A tyrosine, set in a helix beside a leucine, lies at the centre of the site considered here on an ArsR family transcriptional regulator from Sebaldella termitidis. The binder is a nanobody of 118 residues, numbered sequentially rather than by an antibody scheme. All structures and binding effects described here are inferred by computation, not observed.

Target sequence: MEQILGEKMINKKEITELAELFKIFSSETRLKILYLLIDTEMCVHDIAKLINMNQSAVSHQLAVLREAHLVRYERKGRVLFYSLKKSYVRKVLTQIIETKNSEVEK

Starting nanobody: EVQLVESGGGLVQAGGSLRLSCAASGSIAGSLSLRWYRQAPGKQRELVASILPFNIALYVDSVKGRFTISRDNAENTLYLQMNSLKPEDTAVYYCWDSEAPRRGGNYWGQGTQVTVSS

In silico complex, binder last:
Amino acid sequence: MEQILGEKMINKKEITELAELFKIFSSETRLKILYLLIDTEMCVHDIAKLINMNQSAVSHQLAVLREAHLVRYERKGRVLFYSLKKSYVRKVLTQIIETKNSEVEK
Amino acid sequence: EVQLVESGGGLVQAGGSLRLSCAASGSIAGSLSLRWYRQAPGKQRELVASILPFNIALYVDSVKGRFTISRDNAENTLYLQMNSLKPEDTAVYYCWDSEAPRRGGNYWGQGTQVTVSS
């Protein structure tokens, strides 16, 4: 039905969801975490070491991502392992890269 | 069928340097994450470094300041420059590409051996 974006409207629910998603992506730290979790899982300790932040700060960022339903965790013993929850996160991250590659090839 | 191929490993004295290459048969320009892992004898494979979009490079503590991950999208090659090598760096090194399965390949290359003698 919606074939042409010019005169066709993205429905209000979809644009609101997109806006909320971009609010989540407005953080360098959260973007790093999301890219690190592509096709893998990591505990807070490993994420913190990789992005050079303390564990409590990383845990806070993961809580923001979890509240947004972008990540999930699984307890393995005393350790929580985080992974991406929704498949569309991969699509958004892919789109960002495709856009940048079309502008800058190095 | 077409895969990632690591090269550049070898035997080196402690304090020395090696540059590892990972040649991809397809484009790496769209890869969301490219990584180097290593596996020492009797140990599990561990992450060493990751390069994210916009050339954001991330490293585990044990290699920060000594290793540099980089990529050349025109040559479809991922690199790991390893300086100030220590015996503890001895391992088989593997590259990993988040998008390789979408090109009919495997996430992993076959590995290249790095041996650091004291």
């Amino acid at each position: 039905m919606e074939q042409i974006l010019g005169e066709k409207m993205i429905n209000k629910k979809e644009i609101t969801e997109l806006a909320e998603l971009f609010k989540i992506f407005s953080s360098e730290t959260r973007l790093k975490i999301l890219y690190l979790l592509i096709d893998t899982e990591m505990c807070v300790h490993d994420i913190a070491k990789l992005i050079n932040m303390n564990q409590s700060a990383v845990s806070h960022q993961l809580a923001v991502l979890r509240e947004a339903h972008l990540v999930r965790y699984e307890r393995k013993g005393r350790v929580l392992f985080y992974s991406l929850k929704k498949s569309y996160v991969r699509k958004v991250l892919t789109q960002i890269i495709e856009t940048k590659n079309s502008e800058v090839e190095k | 069928e077409v895969q990632l191929v690591e090269s550049g490993g070898g035997l080196v004295q402690a304090g020395g340097s090696l540059r590892l290459s990972c040649a991809a048969s397809g484009s790496i320009a769209g890869s969301l994450s490219l990584r180097w892992y290593r596996q020492a004898p009797g140990k599990q494979r561990e992450l060493v470094a990751s390069i994210l979009p916009f050339n954001i490079a991330l490293y585990v503590d044990s290699v920060k300041g000594r290793f540099t991950i980089s990529r050349d999208n025109a040559e479809n090659t991922l690199y790991l420059q390893m300086n100030s090598l220590k015996p503890e760096d001895t391992a088989v090194y593997y590259c990993w590409d988040s998008e390789a399965p979408r090109r009919g390949g495997n996430y992993w290359g076959q590995g290249t051996q790095v041996t650091v003698s004291s």

The starting design meets that tyrosine, target Y35, with CDR1 and CDR2, while CDR3 faces target D39 and R90. Each step applies one or more swaps to the running best, initially this design.

## Step 1: Y59->K

Binder Y59, in CDR2, only grazes target K49 and L50. Of the two, the running best and the Y59->K variant, neither is predicted to be the better binder, and the swap is dropped. Lysine grazes the same residues, suggesting that this position contributes little.

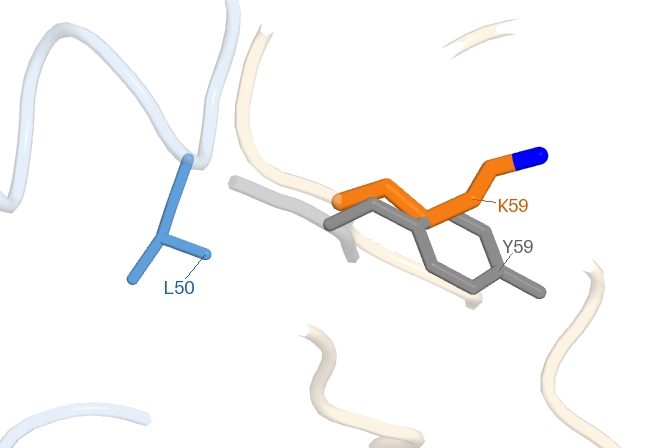
Y59->K near target L50, with the old side chain in gray, the new in orange and the target in blue. The close-ups each come from a single predicted structure, whose polar contacts are dashed; the description keeps to bonds found in a majority of the models.

## Step 2: R35->Y

Binder R35, in CDR1, hydrogen-bonds to the backbone of target L36 and I38. The prediction flags R35->Y for a possible large affinity loss, so arginine stays. The variant cannot be placed reliably, perhaps because a rigid phenol cannot reproduce the bonds of a guanidinium group.

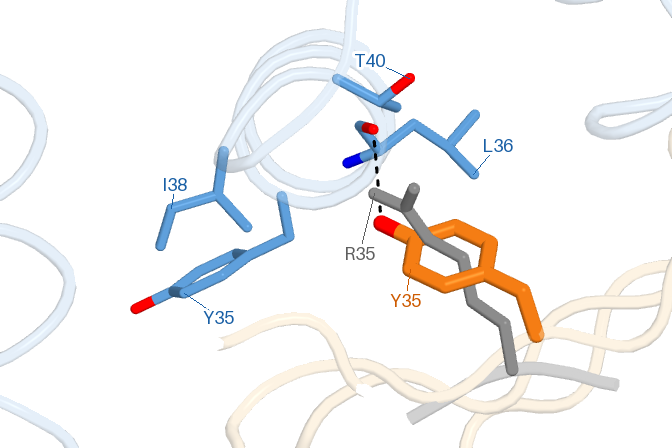
Binder R35->Y beside target Y35, L36, I38 and T40.

## Step 3: A29->G, L32->I, R35->G

In CDR1, the backbone of A29 bonds to target N101, L32 rests against target Y35, I38, R90, L93, T94 and I97, and R35 bonds to the target backbone. Together the swaps appear to impair predicted binding severely and are discarded. No dependable pose emerges; losing arginine is a plausible cause, but is not isolated.

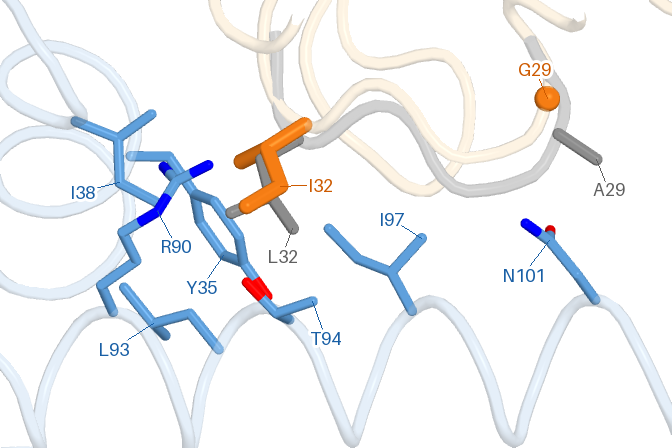
L32->I and A29->G with target residues including Y35, I38, I97 and N101.

## Step 4: S33->N

Binder S33, in CDR1, scarcely reaches target Y35. Between the running best and the S33->N variant, the better predicted binder is the variant, by far, and it becomes the running best. Asparagine hydrogen-bonds to the backbone of target Y35 and L36, probably spanning a gap too wide for serine. Binder L47, L58 and V60 gain packing against target D46, K32 and K49 respectively, while binder D61 and Y107 lose theirs against target K49 and D39.

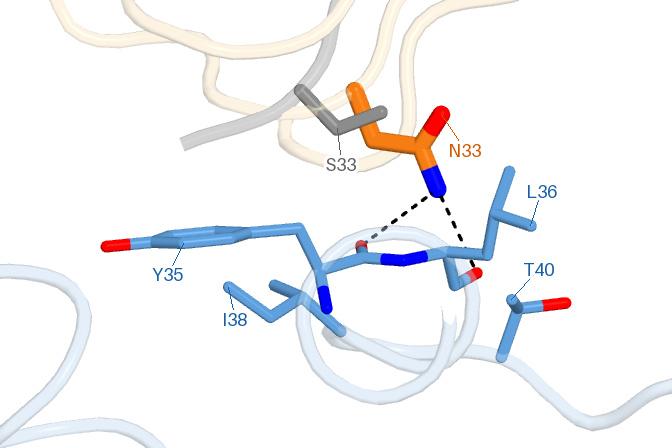
S33->N beside target Y35, L36, I38 and T40.

## Step 5: P53->I

Binder P53, in CDR2, lies against target Y35 and I97. P53->I is flagged for a large predicted loss of affinity, and proline is retained. Isoleucine keeps both partners, but binder L52 loses target L36 and binder F54 loses target I97. Proline's constrained backbone may hold these neighbours in place.

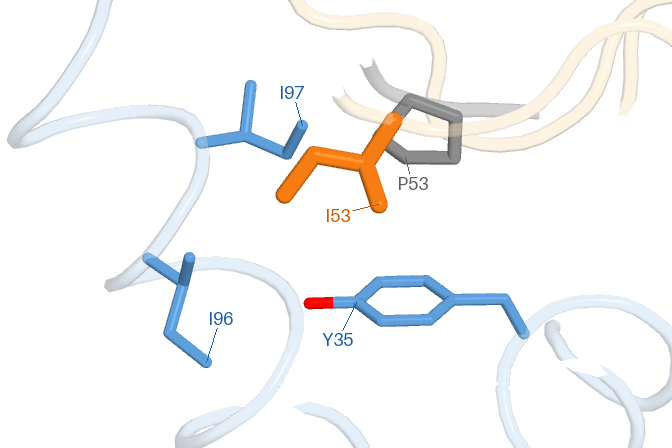
P53->I with target Y35, I96 and I97.

## Step 6: S50->R, S98->T, Y107->N

Binder S50 contacts target L50, binder S98 brushes target I38 and D39, and binder Y107 bonds to the backbone of that aspartate. The combination appears to impair modelled binding greatly and is rejected. Without a reliable pose the cause is uncertain, though arginine may be too bulky for the serine's place.

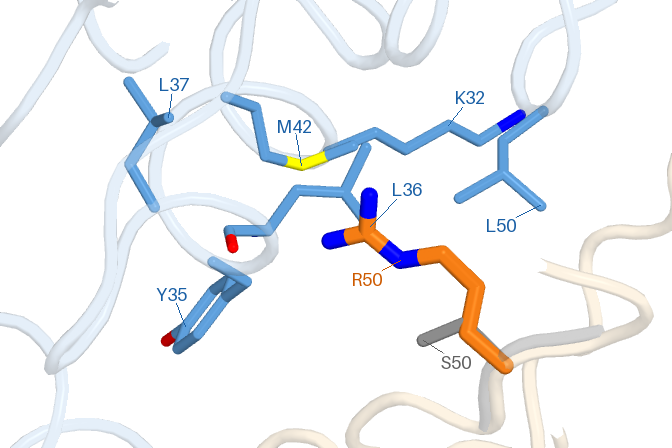
S50->R, with the variant laid onto the earlier design's pose, among target residues including Y35, L36, M42 and L50.

## Step 7: R35->K

Binder R35 now bonds to the backbone of target L36. Of the running best and the R35->K variant, the running best is expected to bind better, and it stands. Lysine only skims target L36 and T40. Binder W96 and Y107 gain packing on target D39, but the packing gained in step 4 disappears. Positive charge alone seems insufficient here.

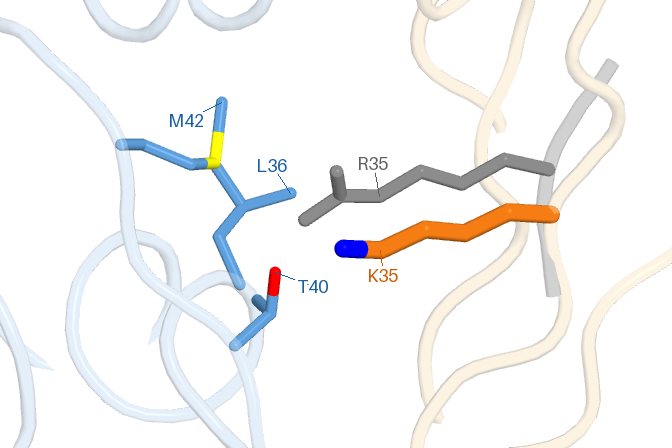
R35->K near target L36, T40 and M42.

## Step 8: I56->V, E99->Q, R103->L

Binder I56 grazes target K32, binder E99 forms a salt bridge with target R90 while lying near the like-charged target D39, and binder R103 has no steady contact. The prediction flags a possible affinity gain, and all three swaps enter the running best. V56 still grazes its partner, L103 remains free, and Q99 lightly touches target D39. Relief of repulsion may outweigh the lost salt bridge, although no single swap can be credited.

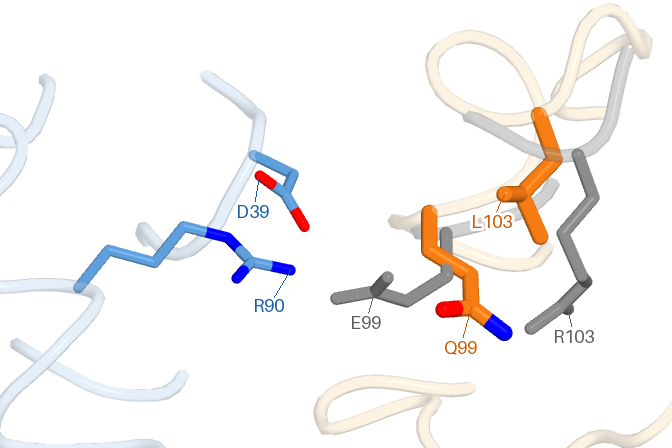
E99->Q and R103->L with target D39 and R90.

## Step 9: R35->D, V56->I, Y59->R

Binder R35 bonds to target L36 and now also leans on target M42. Binder V56 just reaches target K32, as binder Y59 does target K49, L50 and N52. These swaps appear to weaken predicted binding sharply and are not kept. No trustworthy pose results. Aspartate is the likeliest culprit, being short and unable to donate arginine's hydrogen bond.

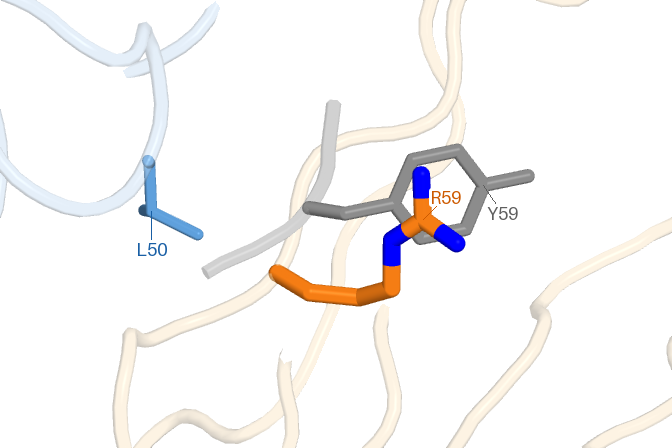
Y59->R near target L50.

## Step 10: S50->R

Binder S50, in CDR2, sits against target L50. Of the two designs, the running best is by far the better predicted binder, so serine stays. The variant again has no reliable placement. This swap alone thus suffices for a loss like that of step 6, probably through crowding.

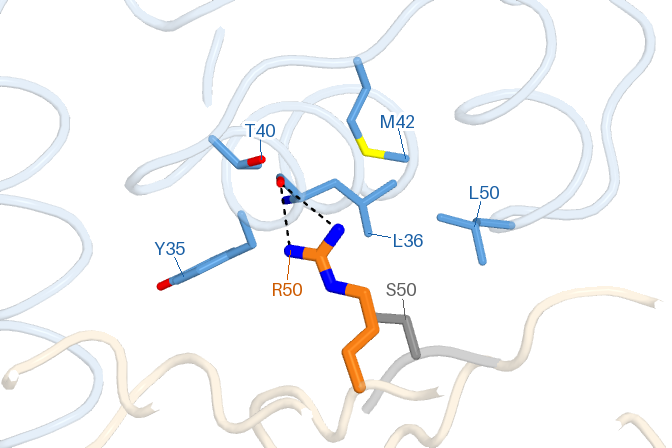
S50->R among target Y35, L36, T40, M42 and L50.

## Step 11: R35->Y

In the present running best, binder R35 engages the backbone of target L36 and contacts target M42. R35->Y is flagged for a large computed affinity loss and is discarded. This time a pose is available: tyrosine keeps the methionine contact but lacks the backbone bond. Binder N33 and F54 gain contacts, while binder L52 and W96 lose some. Packing apparently cannot replace that bond.

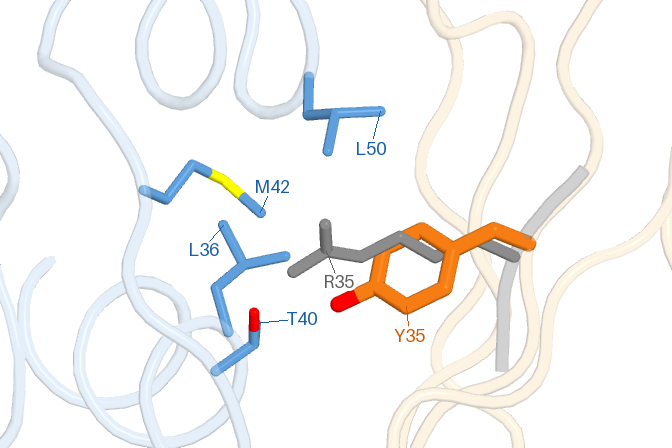
R35->Y with target L36, T40, M42 and L50.

## Step 12: L103->R

Binder L103, in CDR3, makes no lasting contact with the target. L103->R appears to have no effect on predicted binding, and leucine remains. Arginine is equally unengaged, although binder N33 gains contacts with target Y35 and L36. The gain in step 8 therefore probably comes from one or both of the other swaps.

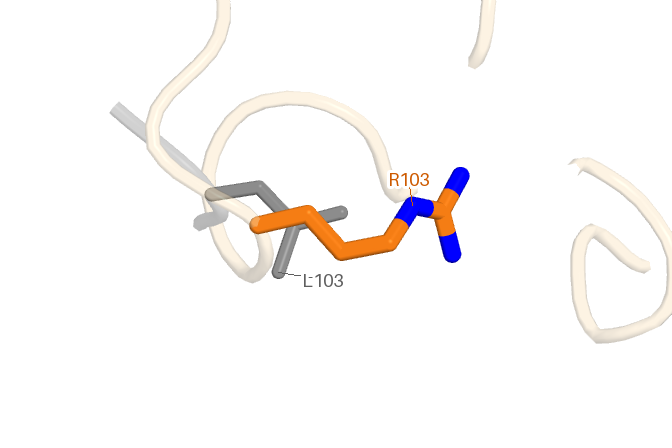
L103->R, with no target residue close enough to be drawn.

## Step 13: N33->L, P53->K, F54->V

Binder N33 bonds to the backbone of target L36, binder P53 meets target Y35 and I97, and binder F54 covers target I97 and K100. Between this variant and the running best, the prediction strongly favors the running best, which is kept. The variant has no credible pose. Loss of the amide, the proline ring or the aromatic surface could each contribute.

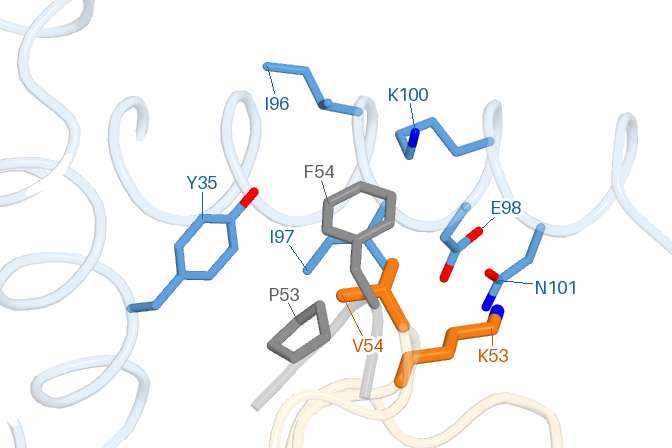
F54->V and P53->K with target residues including Y35, I97 and K100.

## Step 14: R35->K

Binder R35 still holds the backbone of target L36 and touches target M42. The prediction flags R35->K for a possible affinity loss, and it is dropped. Lysine merely brushes target L36, T40 and M42, while binder N33 adds a bond to the backbone of target Y35. As before, arginine's reach and bonding geometry seem to matter.

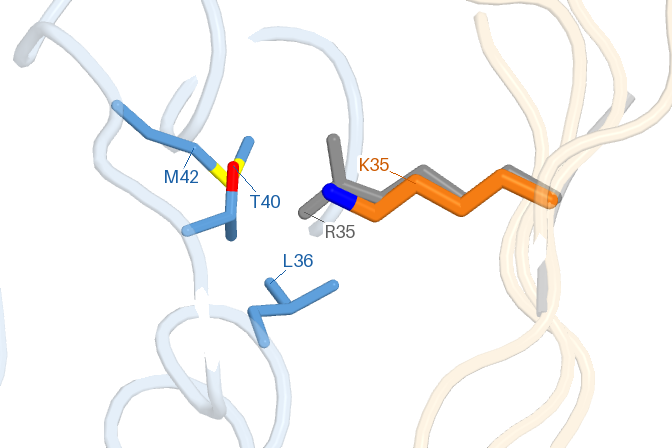
R35->K beside target L36, T40 and M42.

## Step 15: V56->L, L58->I, S98->F

Binder L58 nestles among target K32, L36 and L50. Binder V56 has only glancing contact with target K32, and binder S98 with target I38 and D39. The set appears to impair computed binding heavily and is rejected. No pose is secure; altered branching at binder position 58 or added bulk at 98 might be responsible.

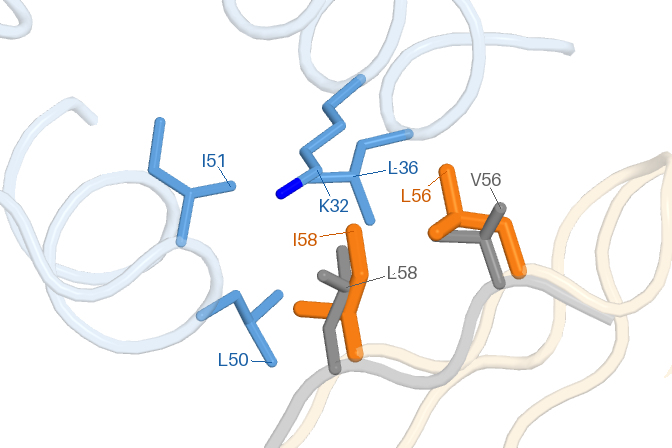
L58->I and V56->L with target K32, L36, L50 and I51.

## Step 16: S98->I

Binder S98, in CDR3, lightly touches target I38 and D39. Of the running best and the S98->I variant, the better predicted binder is the running best, so serine stays. Isoleucine presses against target D39 and T40, but binder R35 loses target M42 and binder W96 loses target T40. The larger side chain may displace useful neighbours.

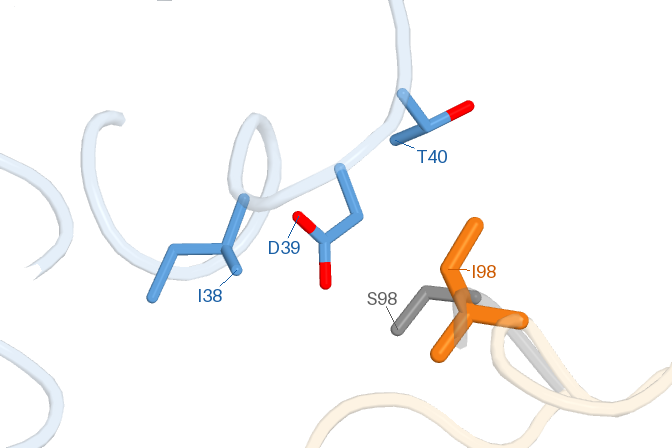
S98->I beside target I38, D39 and T40.

## Step 17: L32->Y, S98->V, Y107->F

Binder L32 rests on target I38, T94 and I97, binder S98 grazes target I38 and D39, and binder Y107 bonds to the aspartate's backbone. The prediction flags this set as possibly neutral for affinity, and the running best is unchanged. Y32 keeps leucine's partners and adds a hydrogen bond to target E98, V98 meets target D39 and T40, and F107 loses steady contact. Gains and losses may cancel.

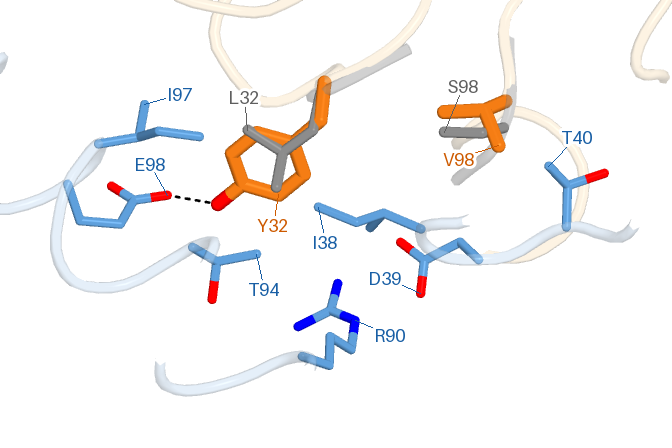
L32->Y and S98->V with target residues including I38, D39, T40 and E98.

## Step 18: L32->S, L58->A, W96->F

Binder L32 covers target I38, T94 and I97, binder L58 covers target K32, L36 and L50, and binder W96 abuts target T40. The swaps appear to damage predicted binding severely and are discarded. The variant cannot be positioned with confidence. All three side chains shrink, which probably removes too much nonpolar contact.

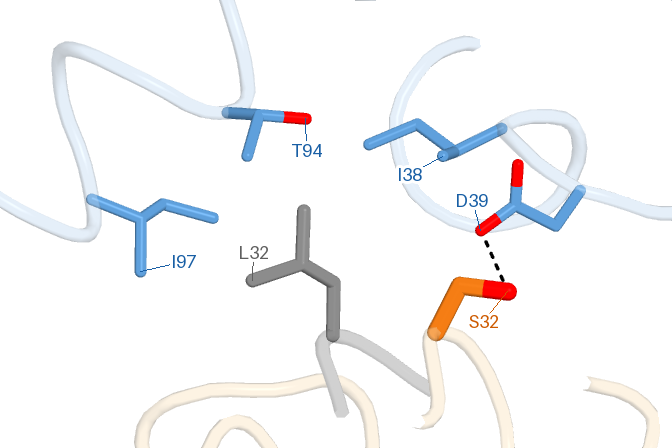
L32->S near target I38, D39, T94 and I97.

## Step 19: L58->F

Binder L58, in CDR2, fits against target K32, L36 and L50. Of the running best and the L58->F variant, the running best is predicted to bind far better, and leucine is retained. Phenylalanine keeps those partners and adds target I51, so the contacts do not explain the loss. The rigid ring may fit the surface poorly.

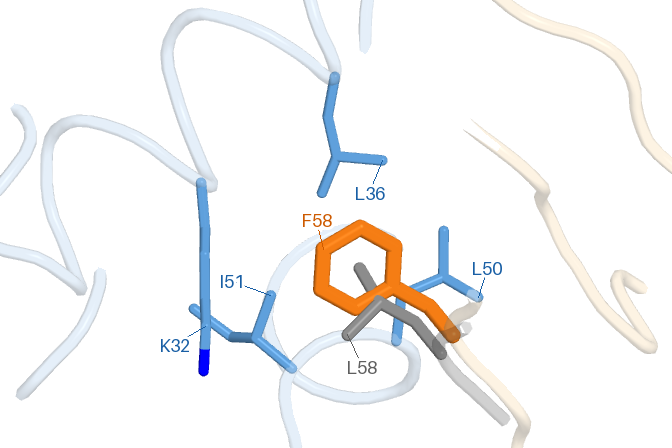
L58->F among target K32, L36, L50 and I51.

## The resulting design and the target's preferences

The best design overall is that of step 8, carrying S33->N, I56->V, E99->Q and R103->L. It is predicted to bind far better than the start, and its interface is modelled with moderate confidence.

Final nanobody: EVQLVESGGGLVQAGGSLRLSCAASGSIAGSLNLRWYRQAPGKQRELVASILPFNVALYVDSVKGRFTISRDNAENTLYLQMNSLKPEDTAVYYCWDSQAPRLGGNYWGQGTQVTVSS

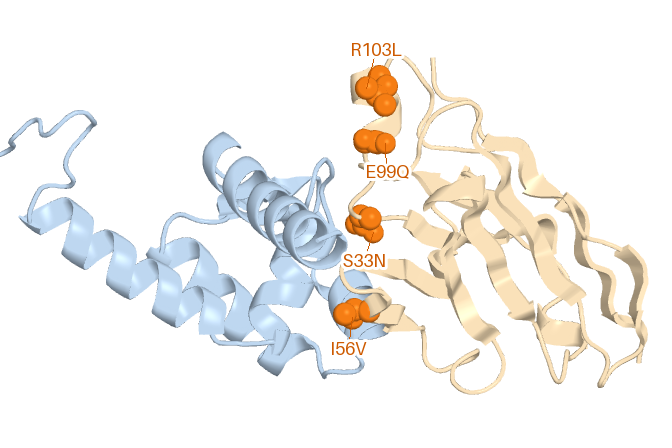
The whole final complex, with the target pale blue, the binder pale orange and the side chains that differ from the start as orange spheres.

The predictions favor a binder that donates hydrogen bonds to the target backbone around L36, using asparagine at binder position 33 and arginine at 35. Around this polar centre they favor closely fitted nonpolar side chains: proline at binder position 53 against target Y35 and I97, and leucine at binder position 58 against target K32, L36 and L50. Binder L32, L52 and F54 extend this surface, although none is tested alone, and tyrosine at 32 is tolerated in one combination.

Near target D39, the favored design has a salt bridge from binder R102, a hydrogen bond from binder Y107 and a neutral residue at binder position 99, whose separate contributions are unresolved. Binder positions 59 and 103 seem permissive. The predictions favor keeping small serines at binder positions 50 and 98, and avoiding arginine at 50, isoleucine at 53 or 98, phenylalanine at 58 and replacement of binder R35, even by lysine.